Designing a minibinder against an eRF1 domain-containing protein

An aspartate on a short strand, close to several other acidic side chains, was the most distinctive residue of this site. The target was an eRF1 domain-containing protein from Haladaptatus pallidirubidus, possibly a single domain of it, and the binder had 63 residues. All structures and effects here were computed from predicted interfaces, not measured.

Target sequence: MRTRLLGTYSVEYATVQGLHQLVEKADEQLLDAEQREGRKRLDEFYSRLRDGDLVAYSIEEVEQAIRFGAVDTVLIASTVPRNQRKDLETSVEQQGGDDYVIASDTERGSQFVNAFSGVGALLRFPVK

Starting binder: PSEEELARLRQEVAEEAKRQIREYLEFLRSGGESNTSRETASQMRRRIRRFLSEALEIVERLQ

Predicted starting complex, target first:
């Protein structure tokens, strides 16, 4: 009956094994969607960086933008320590922004880590 | 709890998980117009992950 949400499964999810499989598929779908959206946002970050407009990078600039309520979206590399990442996510969520984790094992993601220490933001308005 | 009650609980959890995932994916596809709540994409994603984590915890505890 409810076997089609996650693709090819036809097994009823009332069993322990069936529920486990559903959760695994759900996690994969969430990760895939987050990565797709993250890639779009990273492309926008680089576009704005070229134009010098509505972008912030490094932990210091991003934290400053957060203090002004200017962050629309924060991008955080997967290599950033979890406690630091959580603090950024919480701060941006509190002002109605989004956060995306950037996979560091792609060419664009590794550049983001190497050039900006894996922290950047898309801004709603200029800071200062 | 009986095996029938546990199976019913697992099915209810599965149905709710599917509903929340469908809502989230549609929100992303529509650019945010399919959802009248004030949740952001990040909030929806985080809420769903928490729900899934709790579902696994329930399965492990009741087993």
């Amino acid at each position: 009956m409810r076997t089609r949400l996650l693709g090819t499964y036809s097994v009823e999810y009332a069993t322990v094994q069936g529920l486990h499989q559903l959760v695994e598929k759900a996690d994969e779908q969430l990760l895939d969607a987050e990565q797709r959206e993250g890639r779009k946002r990273l492309d926008e970050f680089y576009s704005r960086l070229r134009d010098g407009d509505l972008v912030a990078y490094s932990i210091e600039e991003v934290e400053q933008a957060i203090r002004f309520g200017a962050v629309d979206t924060v991008l955080i590399a997967s290599t950033v320590p979890r406690n630091q990442r959580k603090d950024l996510e919480t701060s941006v969520e509190q002002q109605g922004g989004d956060d995306y984790v950037i996979a560091s094992d792609t060419e664009r993601g590794s550049q983001f880590v190497n050039a900006f220490s894996g922290v950047g933001a898309l801004l709603r308005f200029p800071v200062k | 709890p009986s095996e029938e009650e546990l199976a019913r609980l697992r099915q209810e959890v599965a149905e709710e998980a599917k509903r929340q995932i469908r809502e989230y994916l549609e929100f992303l596809r529509s650019g945010g117009e399919s959802n009248t709540s004030r949740e952001t994409a990040s909030q929806m994603r985080r809420r769903i992950r928490r729900f899934l984590s709790e579902a696994l915890e329930i399965v492990e505890r009741l087993q």

The aspartate, target D98, met the start of the binder's second helix. Nearby lay target E34, E89, E93 and D99, while L19, V23, A26 and L30 formed a nonpolar stretch. Each mutant was built on the current lead, initially the starting binder, and compared with it. Substitutions always refer to the binder.

1. The first mutant was R10Y/L52M. R10, in the first helix, had hydrogen-bonded to the backbone of target A14 and touched T15, V16 and L19; L52, in the second, had touched target V23. The pair was expected to raise affinity, and it became the current lead. Y10 lay against target Y13, A14, T15 and V16, M52 reached A26 as well as V23, and binder R49 gained a salt bridge to target D27. Broader nonpolar contact may have helped, though neither substitution could be credited alone.

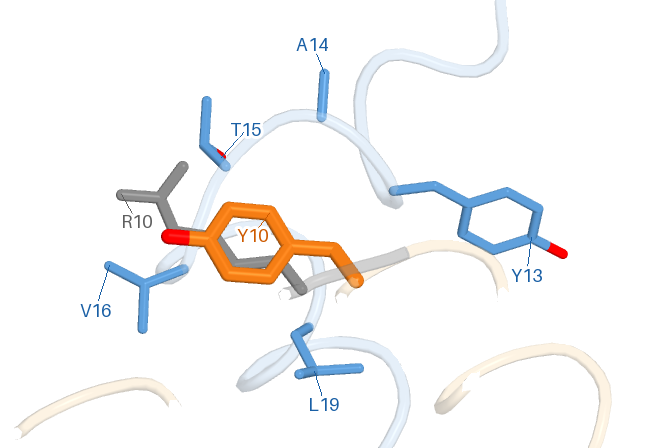
R10Y beside target Y13, A14, T15, V16 and L19, with the old side chain gray, the new one orange and target residues blue. The close-ups each come from a single predicted structure, whose polar contacts are dashed; the discussion ignores those that don't recur across predictions.

2. In E15R/L25G, both in the first helix, the old E15 had made no lasting target contact and L25 had only grazed target A33. Applied to the lead, the pair yielded a much looser predicted binder and was discarded. Neither new residue engaged the target, so contacts explained little. Glycine within a helix often destabilizes it, which was one possible cause.

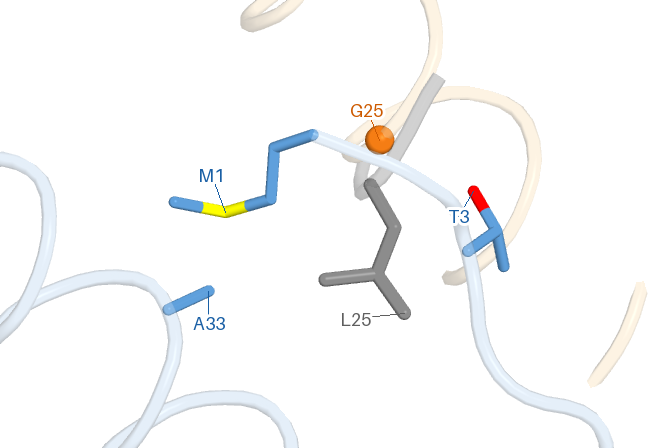
L25G with target M1, T3 and A33.

3. I21V/A41M changed I21, which had rested on target A26, and A41, whose backbone had hydrogen-bonded to target D98 from the start of the second helix. Carrying both, the binder was predicted to bind worse than the lead, which stayed. V21 touched target Q29 in place of A26, and M41 kept the backbone bond. The shorter valine or the bulkier methionine may have fitted less well.

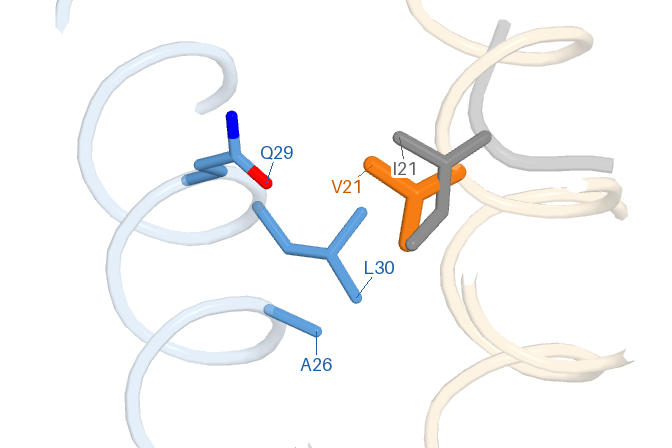
I21V with target A26, Q29 and L30.

4. R45Q/I48V altered the second helix. R45 had formed salt bridges with target E34 and D99 and a hydrogen bond to the D99 backbone; I48 had leaned on target L30. Predicted affinity went down sharply, and the mutant was dropped. Q45 hydrogen-bonded to target E34 and the L30 backbone, while V48 scarcely reached L30. A neutral amide cannot form salt bridges, and that loss, with the thinner nonpolar contact, probably accounted for the decline.

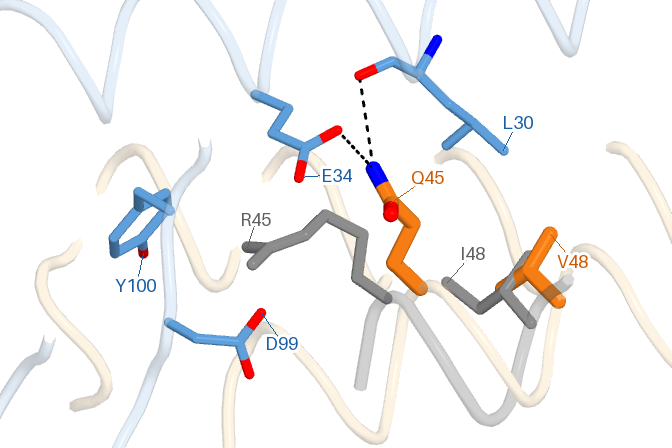
R45Q and I48V with target L30, E34, D99 and Y100.

5. Next came R46H/M52F. R46, in the second helix, had paired with target E89, E93 and D99, and M52 had covered target V23 and A26. Per the model, the pair probably lowered affinity greatly, so the lead stood. H46 offered hydrogen bonds to target E93 and D99 but no salt bridges, while F52 kept methionine's partners. Shorter and mostly uncharged, histidine seemed a poor match for clustered acids, although the bulk of phenylalanine may also have mattered.

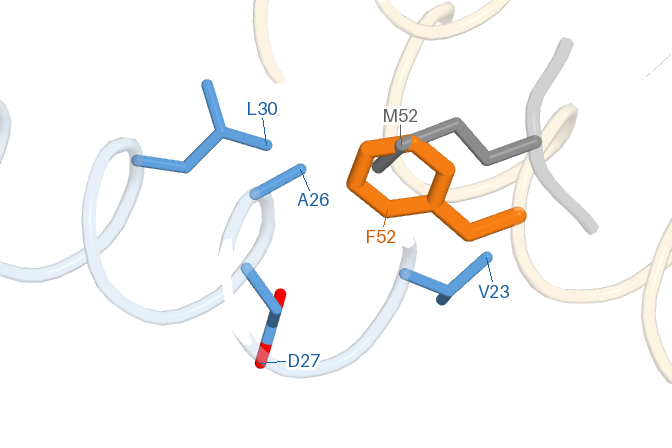
M52F with target V23, A26, D27 and L30.

6. Y10T/S42G replaced Y10, which had lain along target Y13 through V16, and S42, which had hydrogen-bonded to target D98 through both backbone and side chain. These substitutions strengthened predicted binding, and the mutant became the current lead. T10 touched target A14, T15 and L19, and G42 kept the backbone bond to D98. Binder Q43 gained a hydrogen bond to target E93 and K18 a contact with L22, while binder T40 lost its hydrogen bond to D98. Smaller side chains may have let the helices settle differently, but the contacts gave no clear explanation.

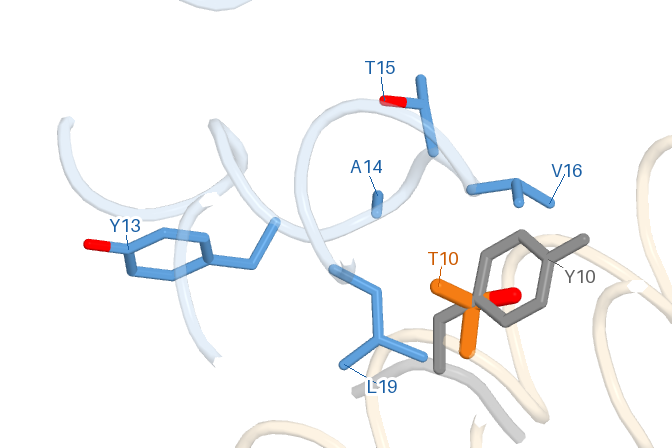
Y10T with target Y13, A14, T15, V16 and L19.

7. R22E/T40R changed R22, a first-helix residue with no persistent target partner, and T40, which sat against target D98 from the loop between the helices. The pair was expected to lower affinity severely and was set aside. The binder could no longer be placed reliably, so no new contacts could be read. Threonine often caps the start of a helix, and arginine may have disturbed that role; an added glutamate may also have been unwelcome near an acidic target.

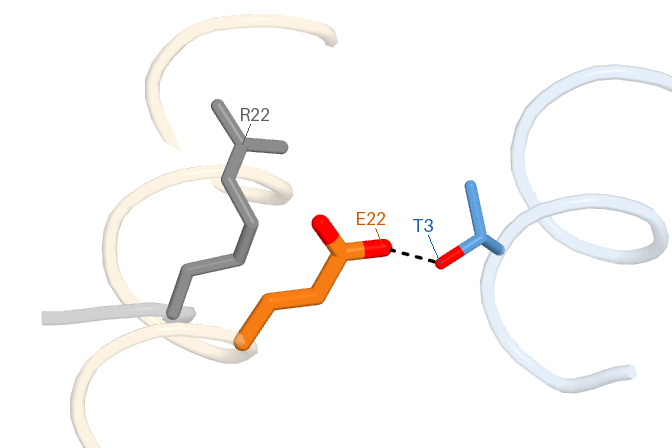
R22E with target T3.

8. In I21V/M52L, the old I21 had touched target A26, and M52 had touched both V23 and A26. The pair yielded a binder predicted to be about equivalent to the lead, which was retained. V21 shifted to target Q29, and L52 touched only V23. Their contact with A26 therefore seemed dispensable here. This cast suspicion on A41M in mutant 3, although that mutant had a different parent.

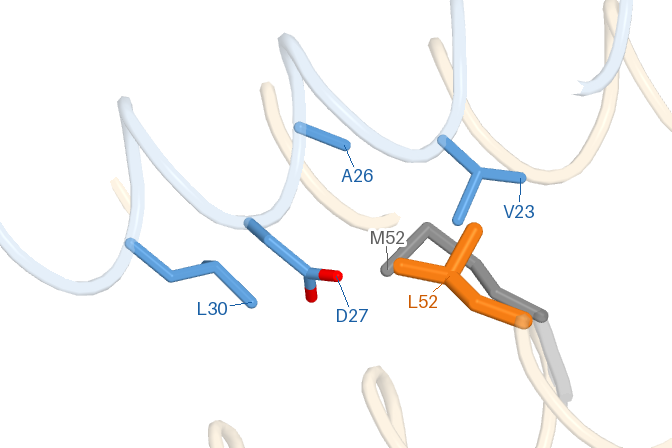
M52L with target V23, A26, D27 and L30.

9. L28I/T40V replaced L28, which had met target E37 from the first helix, and T40, the neighbor of target D98. Carrying these, the binder was predicted to bind far worse, and the lead was unchanged. No trustworthy arrangement of the complex emerged. Valine has threonine's shape without its hydroxyl, so a lost helix cap would fit both this result and mutant 7. Branching near the backbone at position 28 remained another possibility.

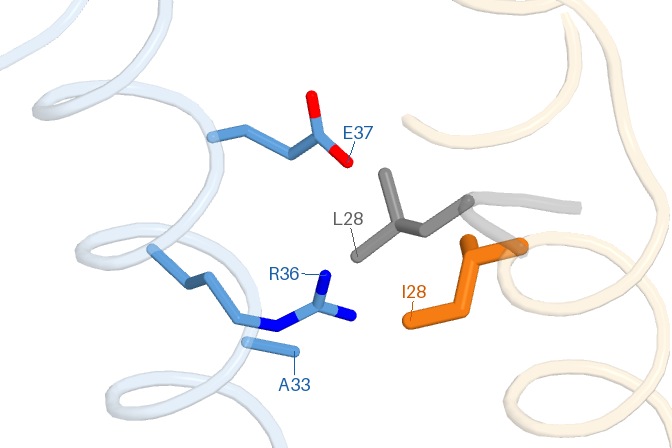
L28I with target A33, R36 and E37.

10. Y24N/L25E altered neighbors in the first helix: Y24 had rested on target L30, and L25 had brushed target A33. Predicted affinity fell steeply, and the mutant was not kept. N24 still touched L30, while E25 found no regular partner. A small amide probably covered leucine less well than an aromatic ring. As in mutant 2, removing L25 may also have weakened the binder's own fold.

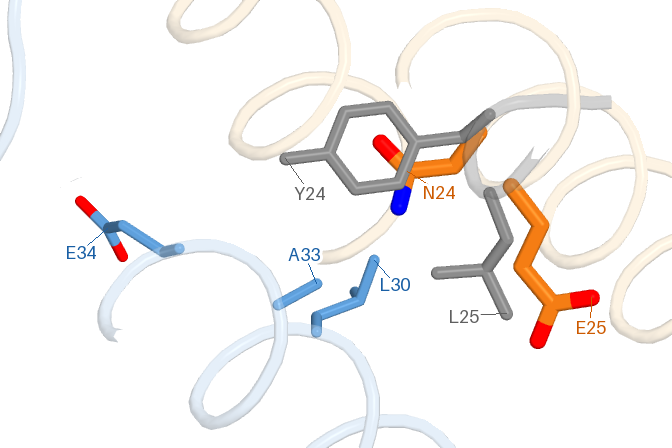
Y24N and L25E with target L30, A33 and E34.

11. In V13T/E60Q, the old V13 had contacted target L19, and E60, late in the second helix, had hydrogen-bonded to target H20. According to the model, the pair probably cut affinity substantially, leaving the lead in place. T13 still touched L19, but Q60 only skimmed target V16 and H20, and binder Q43 lost its bond to target E93. Histidine may have preferred a carboxylate partner, and a hydroxyl beside leucine may have added to the cost.

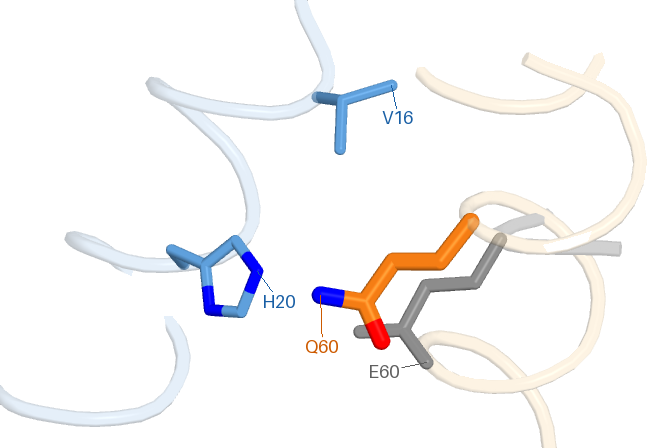
E60Q with target V16 and H20.

12. T10Y/I21V changed T10, which had touched target A14, T15 and L19, and I21, which had touched target A26. The substitutions left predicted binding about as it was, and neither was adopted. Y10 contacted target A14, T15 and V16, and V21 moved to L30. Position 10 apparently accepted either a small or an aromatic side chain. That hinted, without proving it, that S42G had contributed to the gain in mutant 6.

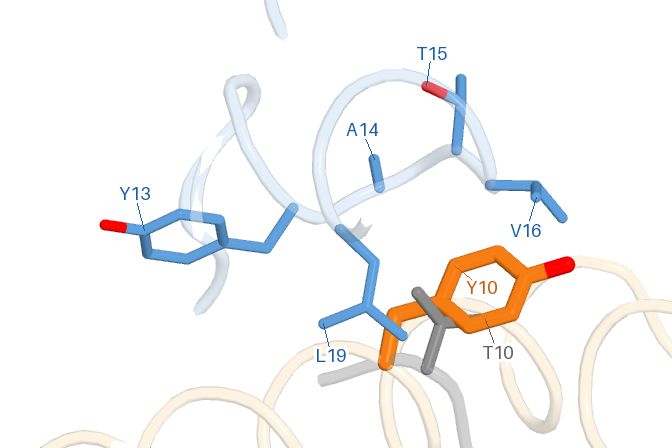
T10Y with target Y13, A14, T15, V16 and L19.

13. Q11I/Q43K replaced Q11, in faint contact with target Y13 and A14 from the first helix, and Q43, hydrogen-bonded to target E93 from the second. The pair was expected to reduce affinity greatly and was rejected. The binder's placement became uncertain, leaving no contacts to explain why. Lysine near glutamate looked reasonable on charge alone, but adding it did not guarantee a better predicted interface.

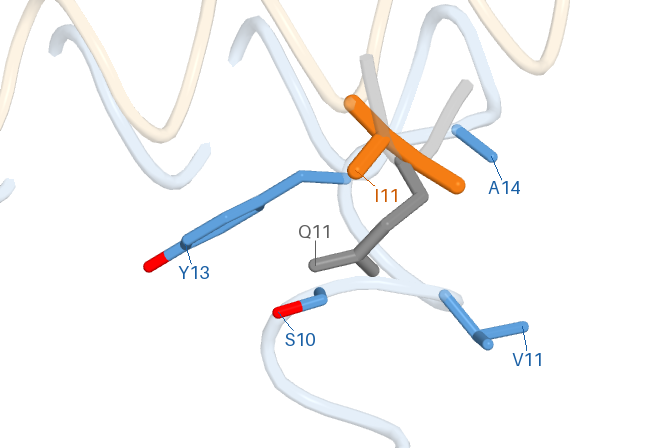
Q11I with target S10, V11, Y13 and A14.

14. S37L/M52L changed S37, a loop residue without a consistent target contact, and M52, which had spanned target V23 and A26. Together they yielded a far looser predicted binder, and the lead remained. The model found no dependable binding position. Since M52L had been tolerated in mutant 8, S37L was the likelier cause, perhaps because the loop needed a small polar residue to hold its shape.

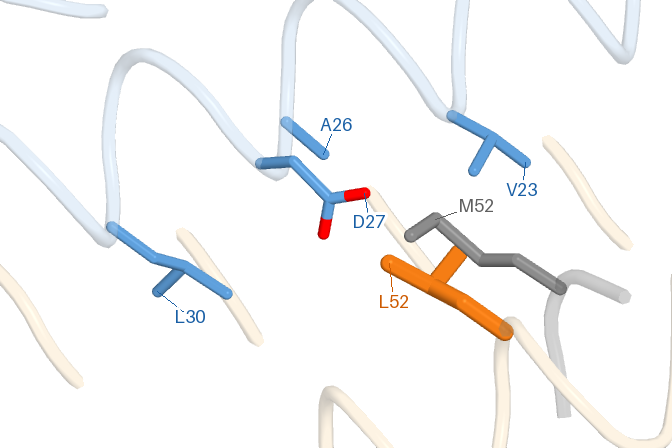
M52L with target V23, A26, D27 and L30.

15. In L28R/R45K, the old L28 had touched target E37, and R45 had bridged target E34 and D99. Carrying the pair, the binder was predicted to bind much worse than the lead, which was kept. R28 hydrogen-bonded to target Y100 but came close to the like charge of target R41. K45 retained the E34 salt bridge and lost D99, and binder G42 lost its backbone bond to target D98. Repulsion may have contributed, and lysine seemed unable to span the acids as arginine's broad guanidinium group had.

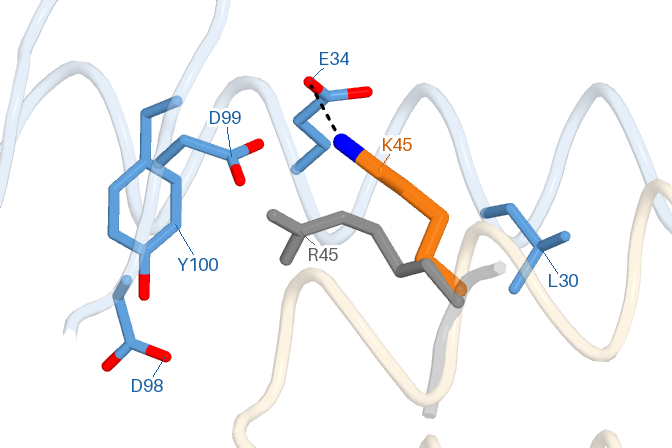
R45K with target L30, E34, D98, D99 and Y100.

16. Q43N/R46N changed Q43, bonded to target E93, and R46, paired with target E89, E93 and D99. Predicted affinity dropped markedly, and the mutant was discarded. N43 hardly reached E93, and N46 made only a hydrogen bond to it. As with histidine in mutant 5, a shorter side chain without a firm positive charge probably served this acidic patch poorly.

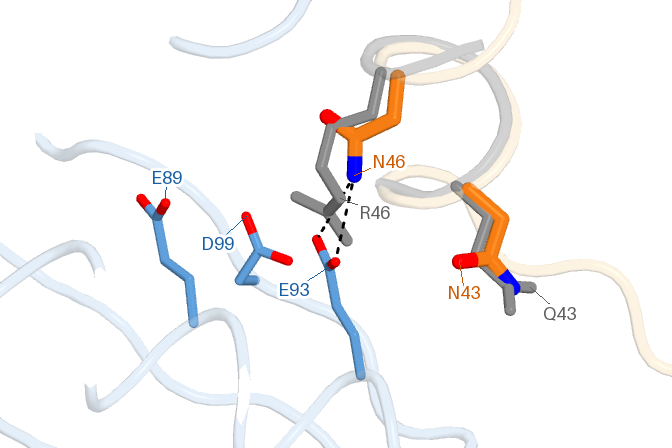
Q43N and R46N with target E89, E93 and D99.

The best design overall was mutant 6, which carried R10T/S42G/L52M relative to the start. It was predicted to bind far better than the starting binder, with a confidently modelled interface.

Final binder: PSEEELARLTQEVAEEAKRQIREYLEFLRSGGESNTSRETAGQMRRRIRRFMSEALEIVERLQ

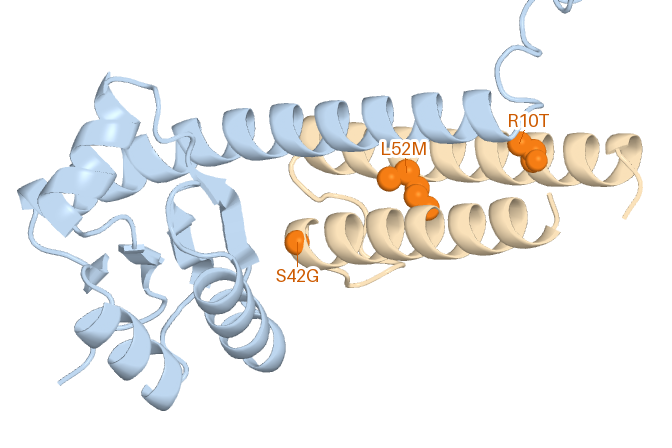
The final complex, with the target pale blue, the binder pale orange and side chains that differ from the start as orange spheres.

Although every substitution was tested in a pair, the predictions favored a consistent pattern. The target's acids were best served by arginine at binder 45, facing E34 and D99, and at 46, facing E89, E93 and D99, with R49 meeting D27. Target D98 took backbone hydrogen bonds from the small binder residues A41 and G42. Binder Q43 and E60 supplied polar partners for target E93 and H20.

Along the nonpolar stretch, the predictions favored binder V13, L56 and V59 against target L19, Y24 and I48 against L30, and methionine or leucine at 52 against V23. Binder position 10 appeared to accept threonine or tyrosine, and 21 isoleucine or valine. They argued against replacing R45 or R46, even with lysine at 45, making the nonpolar contacts polar, or placing positive charge near target R41. They also favored leaving binder L25, S37 and T40 alone, probably because these supported the shape that presented the other side chains to the target.